# Substitutions in a nanobody against a Bacteroidota helix-turn-helix regulator

The target was a helix-turn-helix transcriptional regulator from Bacteroidota, possibly one domain of it.

Target sequence: MNTSKLPKKIMLRQHEITADFMKIIDQHLDDVLANRVTEMFEIKDIADTIHIHPTHLSNTIKLVTGCSPCSFYEEKIMNIARQQLKETNKPVAAIAGQLTFDPSNFVKFFKRFEGTSPKQYREKEQATQSETEKSEMITI

Starting nanobody, numbered sequentially along the chain: EVQLVESGGGQVETGGSLRLSCQASGSTGSISFMAWFRQRPGKEREFVATIFFTYDFKTYGSSVKGRFTISRDNAKSTVYLQMNSLKPEDTAVYYCYALSSGDFSWGQGTQVTVSS

Predicted structure:
Amino acid sequence: MNTSKLPKKIMLRQHEITADFMKIIDQHLDDVLANRVTEMFEIKDIADTIHIHPTHLSNTIKLVTGCSPCSFYEEKIMNIARQQLKETNKPVAAIAGQLTFDPSNFVKFFKRFEGTSPKQYREKEQATQSETEKSEMITI
Amino acid sequence: EVQLVESGGGQVETGGSLRLSCQASGSTGSISFMAWFRQRPGKEREFVATIFFTYDFKTYGSSVKGRFTISRDNAKSTVYLQMNSLKPEDTAVYYCYALSSGDFSWGQGTQVTVSS
């Protein structure tokens, strides 16, 4: 029995809140991509869903991850964008629209986080994938 | 499910350096981020540093910023914590942490002891 873990209840709750936060964001983004909703949640909407004050949510997420709930949300949006750019040929404007962005705002958003435009990112990532598939076909 | 194994702990003098490693195994493709926490004597477990897997974004606790560096080897699913300019106040058990798919995992912890 390890008595050094006695205040585990407080630690567990903070990590449960963080896991729930991520689950709610993921479900919401699925709803956005499926056109079941037309607007992104605000952080207060997520806090209401978990039944805690928005300040408590923000403090908890920052305590566990070191960053704000907005940064987490933006990271999830970026991950979806990267996957669609890498794995599909959807026009950049269509990806932006599905994520509820104007295309120009999406390009600015993406470049701010990635350092390159969505078009440049796609060209780089798909060229890398093509070279990998080519190498795997070569018998050594 | 993700399993985490820390290594690299030990004893070091004030001002010294240590590098911790955390090897992730299992369902590592679903990891959103990995982090280091620590539990100092008589204190609760506290945040040290986080690295997000998507674009190498990093955050640090205020007491370690500028002295500790978190980094990642994508090919090996390994996360590192380079600890420089160590102080006696950094003495703690250091835990690796991973958050994935609405769940989280802890490593077993590794002891770091900074002598004066």
């Amino acid at each position: 029995m390890n008595t050094s873990k006695l205040p585990k209840k407080i630690m567990l709750r903070q990590h449960e809140i963080t896991a729930d936060f991520m689950k709610i964001i993921d479900q919401h983004l699925d709803d956005v991509l499926a056109n079941r909703v037309t607007e992104m949640f605000e952080i207060k909407d997520i806090a209401d869903t978990i039944h805690i004050h928005p300040t408590h949510l923000s403090n908890t997420i920052k305590l566990v991850t070191g960053c704000s709930p907005c940064s987490f949300y933006e990271e999830k949006i970026m991950n979806i964008a990267r996957q669609q750019l890498k794995e599909t040929n959807k026009p950049v404007a269509a990806i932006a629209g599905q994520l509820t962005f104007d295309p120009s705002n999406f390009v600015k958003f993406f470049k701010r986080f990635e350092g390159t435009s969505p078009k440049q990112y796609r060209e780089k990532e798909q060229a890398t994938q093509s070279e990998t598939e080519k190498s795997e076909m070569i018998t050594i | 499910e993700v399993q985490l194994v820390e290594s690299g702990g030990g004893q070091v003098e004030t001002g010294g350096s240590l590098r911790l490693s955390c090897q992730a195994s299992g369902s590592t493709g679903s990891i959103s981020f990995m982090a280091w926490f620590r539990q100092r004597p008589g204190k609760e477990r506290e945040f040290v540093a986080t690295i997000f897997f998507t674009y190498d974004f990093k955050t640090y606790g205020s007491s370690v910023k500028g002295r500790f560096t978190i980094s990642r080897d994508n090919a090996k699913s390994t996360v590192y914590l380079q600890m420089n300019s160590l102080k006696p106040e950094d003495t703690a058990v250091y835990y690796c942490y991973a958050l994935s798919s609405g769940d989280f995992s802890w490593g077993q912890g590794t002891q770091v002891t900074v002598s004066s």

All structures and effects on binding described here were computed, and none was measured.

## Step 1: Y55R/Y97K/G102I

In the starting design, the first parent, Tyr55 rested on target Glu75, Tyr97 hydrogen-bonded to target His15 and touched Val64, and Gly102 grazed target Ala19. Predicted affinity fell. The variant had no reliable placement, perhaps because two flexible, charged side chains replaced rings that had provided packing.

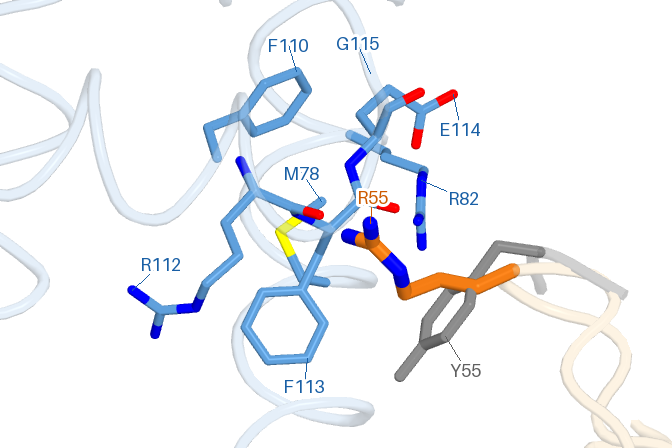
Y55R near target Met78, Arg82 and Phe113, with the old side chain gray, the new one orange and target residues blue. Throughout, dashed lines are the polar contacts of just the one model drawn; the description keeps to bonds found in a majority of the models.

## Step 2: F33G/F52L/G102R

The nanobody's Phe33 lay against target Met22, Thr65 and Phe72, Phe52 also met Phe72, and Gly102 skimmed Ala19. The predicted effect was negative, and the docking became uncertain. Removing two rings probably left this largely hydrophobic patch poorly covered.

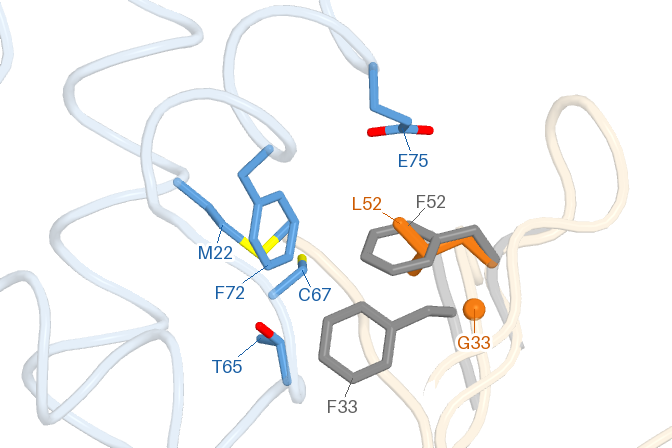
F33G and F52L with target Met22, Thr65 and Phe72.

## Step 3: F33M/Y55I/S101T

Phe33 covered target Met22, Thr65 and Phe72, Tyr55 leaned on target Glu75, and Ser101 had no stable partner. Predicted affinity rose sharply, making this variant the parent.

In a shifted pose, Ile55 packed against target Phe72, Glu75, Lys76 and Asn79. Met33 kept only Thr65, and Thr101 stayed free. Elsewhere, Phe52 reached target Met22 as Leu99 lost it, Thr54 hydrogen-bonded to target Lys76, and Phe57 met target Cys67. The compact, branched isoleucine may have fitted the helix better than tyrosine, though its contribution was not isolated.

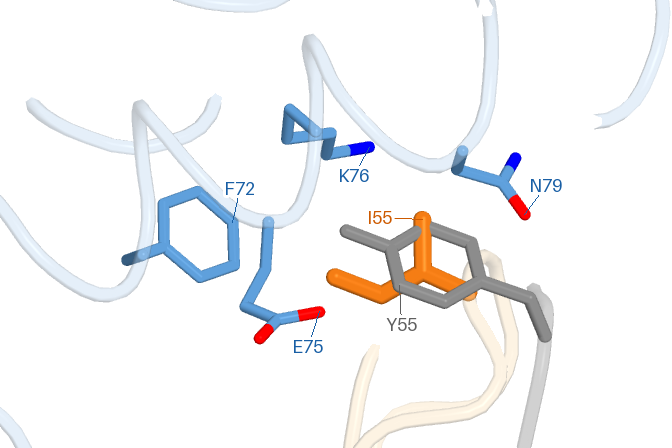
Y55I with target Phe72, Glu75, Lys76 and Asn79.

## Step 4: M33W/Y97D/F104L

Met33 touched target Thr65, Tyr97 engaged target His15 and Val64, and Phe104 sat on target Leu12 and His15. This combination was predicted to be severely damaging. No convincing complex emerged, possibly because His15 lost both ring partners or because tryptophan was too bulky.

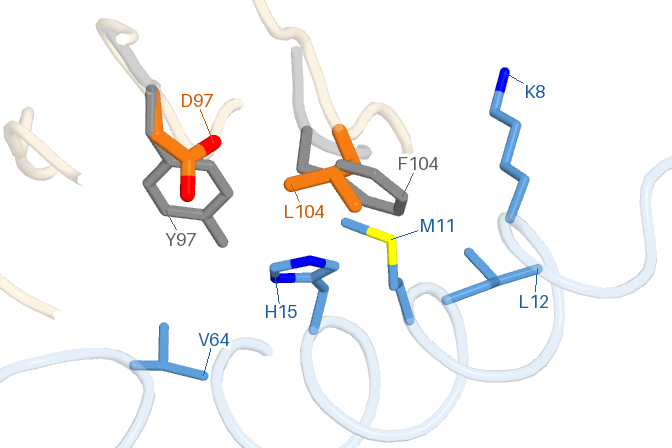
Y97D and F104L with target Leu12, His15 and Val64.

## Step 5: T50Q/D56N/T59Y

Thr50 and Thr59 both hydrogen-bonded to the backbone of target Thr65, with Thr59 also touching Cys67. Asp56 brushed target Asn79. Predicted affinity fell steeply, and the binding mode was unresolved. Bonds from threonine require a close approach, which longer side chains may have prevented.

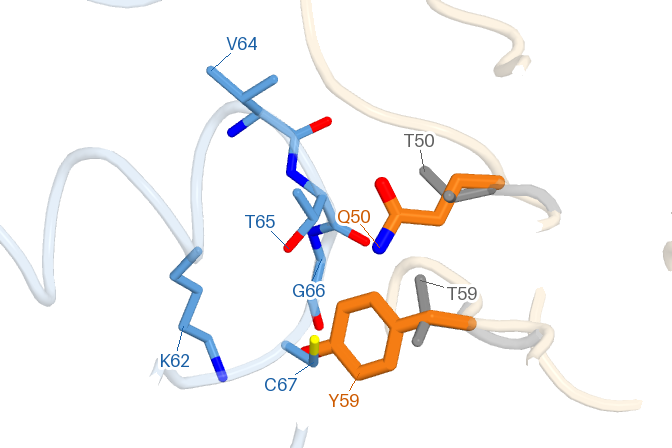
T50Q and T59Y with target Thr65, Gly66 and Cys67.

## Step 6: T59Y/Y97L/S100A

Thr59 held target Thr65 and Cys67, Tyr97 held target His15 and Val64, and Ser100 made no lasting contact. The predicted effect was strongly negative, with no dependable pose. Leucine cannot supply tyrosine's hydrogen bond, and a ring at 59 probably could not reproduce threonine's.

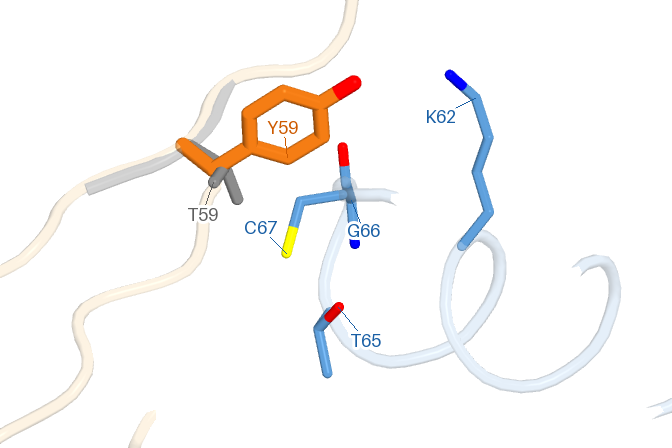
T59Y with target Thr65, Gly66 and Cys67.

## Step 7: T50P/L99F/F104Y

Thr50 bonded to the target's Thr65 backbone, Leu99 lay on target Thr18 and Ala19, and Phe104 met target Leu12 and His15. A large drop in predicted affinity followed, and the nanobody could not be placed with confidence. Proline lacks a hydroxyl and can distort a strand, though either enlarged side chain may also have interfered.

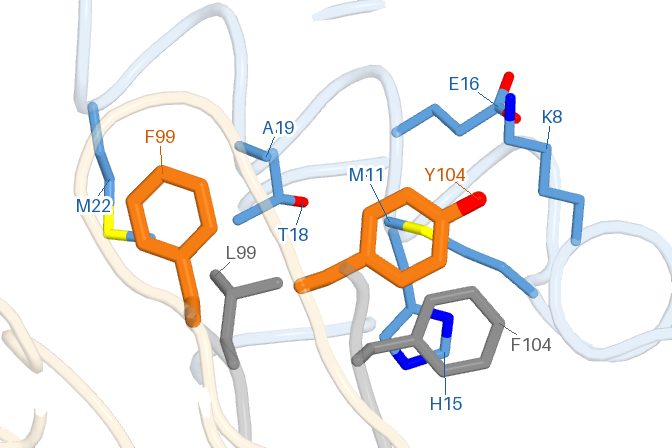
L99F and F104Y with target His15, Thr18 and Ala19.

## Step 8: I55M/Y97L/F104V

Ile55 spanned target Phe72, Glu75, Lys76 and Asn79, while Tyr97 and Phe104 flanked target His15. These substitutions were predicted to be damaging. The nanobody docked differently, with Met55 on target Met22, Ile25 and Phe72, Val104 on target Leu12, and Leu97 just reaching Leu12. Neither of the last two retained His15, which may have helped fix the parent's orientation.

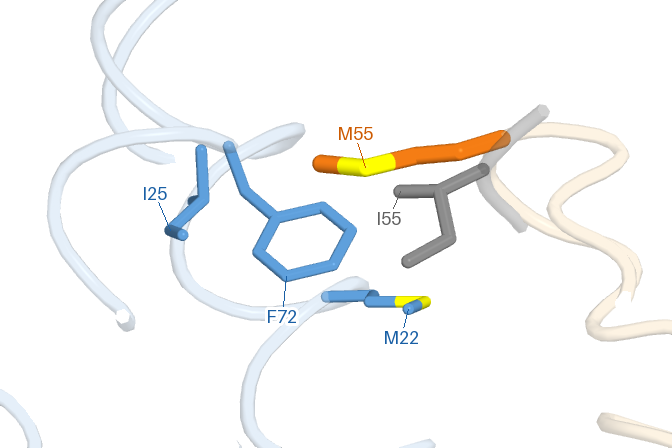
I55M with target Met22, Ile25 and Phe72.

## Step 9: T50S/D56H/S100W

Thr50 bonded to the target's Thr65 backbone, Asp56 grazed target Asn79, and Ser100 was unengaged. Predicted affinity declined. Ser50 preserved the hydrogen bond, while His56 and Trp100 found no consistent partner. Met33 gained target Val64, Leu99 gained target Met22, and Trp106 lost target Met11. These contacts did not explain the decline.

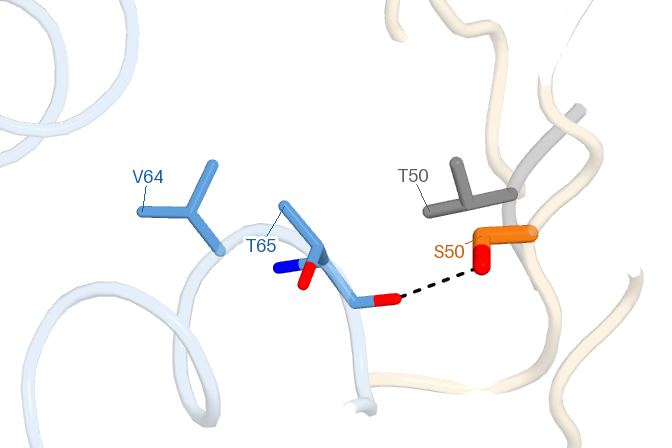
T50S with target Val64 and Thr65.

## Step 10: S32G/S100N/F104L

Ser32 skimmed target Met22, Ser100 had no regular contact, and Phe104 packed against target Leu12 and His15. The changes were predicted to be highly damaging and left the docking uncertain. Losing the ring at 104 was a plausible cause, although glycine may also have loosened CDR1.

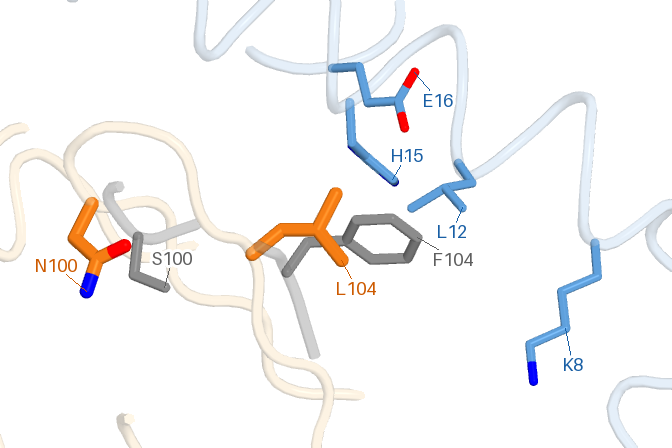
S100N and F104L with target Leu12, His15 and Glu16.

## Step 11: T54G/L99K/F104S

Thr54 hydrogen-bonded to target Lys76, Leu99 covered target Thr18 and Ala19, and Phe104 covered target Leu12 and His15. Predicted affinity dropped heavily. In a different pose, Gly54 bonded to Lys76 through its backbone, Lys99 touched target Glu16 and formed a salt bridge with Asp20, and Ser104 brushed Glu16. The new charge pair apparently could not offset the lost packing.

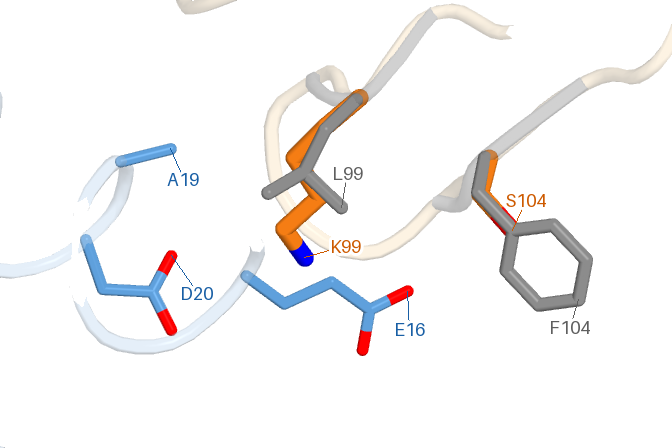
L99K and F104S with target Glu16, Ala19 and Asp20.

## Step 12: S32N/F57A/L99I

Ser32 lightly touched target Met22, Phe57 rested on target Cys67 and Glu75, and Leu99 met target Thr18 and Ala19. The set was predicted to be tolerated, with essentially no change, so the parent stayed.

Ala57 lost its contacts, but Asn32, Met33 and Ile99 all packed on target Met22. Thr101 also reached target Lys23, and Phe104 reached target Glu16. Gains along this helix may have balanced the missing ring.

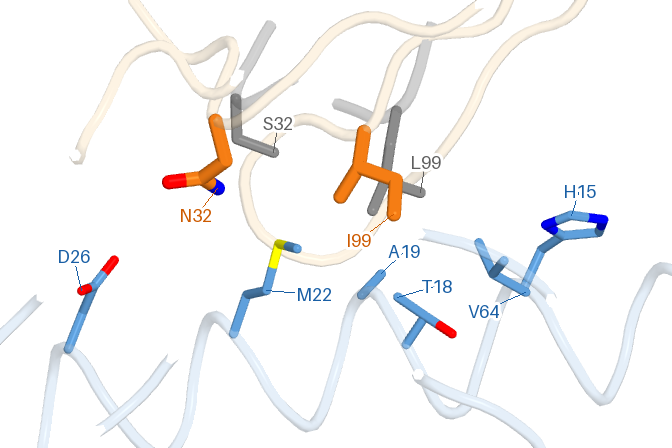
S32N and L99I with target Thr18, Ala19 and Met22.

## Step 13: M33F/T54D

Met33 contacted only target Thr65, and Thr54 hydrogen-bonded to target Lys76. The pair was predicted to be advantageous and was carried forward in a new parent.

The restored Phe33 packed against target Thr18, Met22, Val64 and Thr65. Asp54 formed a salt bridge with Lys76, despite lying near the like-charged target Asp26. Fuller packing, charge pairing or both could have accounted for the gain. Phe33's return also suggested that step 3 owed little to methionine.

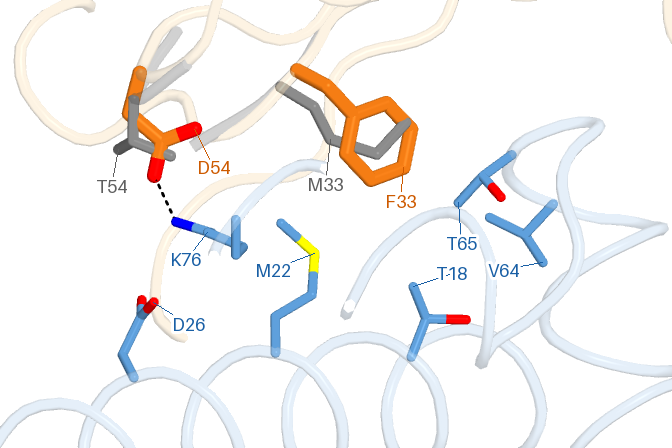
M33F and T54D with target Met22, Asp26, Val64 and Lys76.

## Step 14: S32F/D103G/F104H

Ser32 grazed target Met22, Asp103 had no persistent partner, and Phe104 lay on target Leu12 and His15. The predicted effect was positive, and this variant became the parent.

The pose shifted, with Phe32 spreading across target Ala19, Met22 and Lys23. His104 both packed on and hydrogen-bonded to target His15, while Gly103 remained free. Phe37 gained target Ile10, and Thr101 gained Lys23. The added hydrophobic cover and a compact ring able to hydrogen-bond both offered plausible explanations.

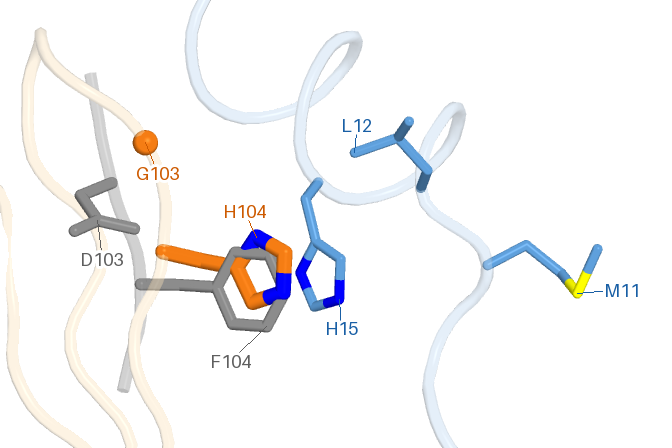
D103G and F104H with target Met11, Leu12 and His15.

## Step 15: F52Y/F57Y/L99I

Phe52 nestled among target Met22, Thr65, Cys67 and Phe72. Phe57 touched target Cys67, Phe72 and Glu75, and Leu99 sat on target Thr18 and Ala19. Predicted affinity fell sharply, no reliable pose remained, and the parent was kept. Since Ile99 had been accommodated in step 12, the added hydroxyls were likelier causes, perhaps crowding a snug, nonpolar surface.

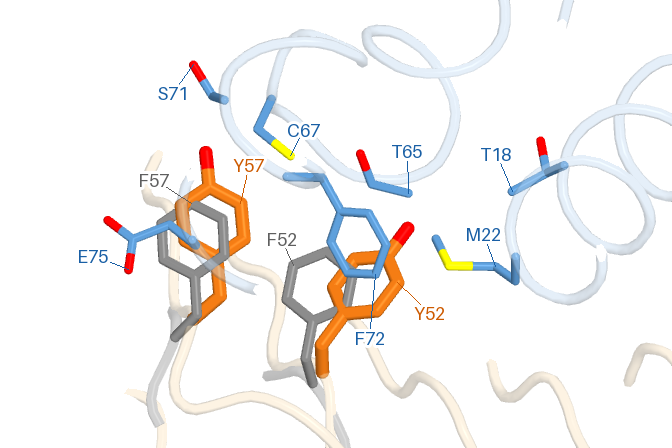
F52Y and F57Y with target Met22, Cys67, Phe72 and Glu75.

## The resulting design

The best design came from step 14 and differed from the start by S32F/T54D/Y55I/S101T/D103G/F104H. Its predicted affinity was far higher, and its interface was modelled with confidence.

Final sequence: EVQLVESGGGQVETGGSLRLSCQASGSTGSIFFMAWFRQRPGKEREFVATIFFDIDFKTYGSSVKGRFTISRDNAKSTVYLQMNSLKPEDTAVYYCYALSTGGHSWGQGTQVTVSS

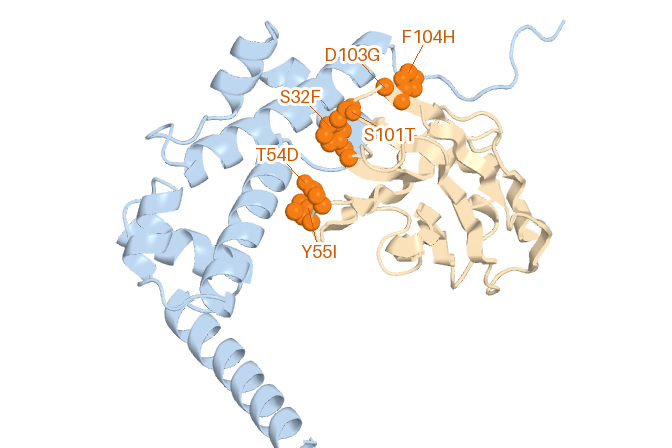
The final complex, with the target pale blue, the nanobody pale orange and side chains that differ from the start as orange spheres.

## What this target wants from a binder

The predictions favored hydrophobic cover over target Met22, Val64, Thr65, Cys67 and Phe72, supplied by nanobody phenylalanines at 32, 33, 52 and 57. Branched aliphatic side chains suited position 55, against target Phe72 and Lys76, and position 99, against target Thr18 and Ala19. Framework residues, including Phe37, Arg45 and Trp106, covered the target's Pro7 to Ile10 loop.

The favored polar contacts were Thr50 and Thr59 to the target's Thr65 backbone, Tyr97 and His104 to target His15, and Asp54 to target Lys76.

Because substitutions always came in groups, the cautions apply to combinations. The predictions disfavored variants that replaced Thr50, Thr59 or Tyr97, removed the ring at 104 or made it tyrosine, put glycine or tryptophan at 33, or added hydroxyls at 52 and 57.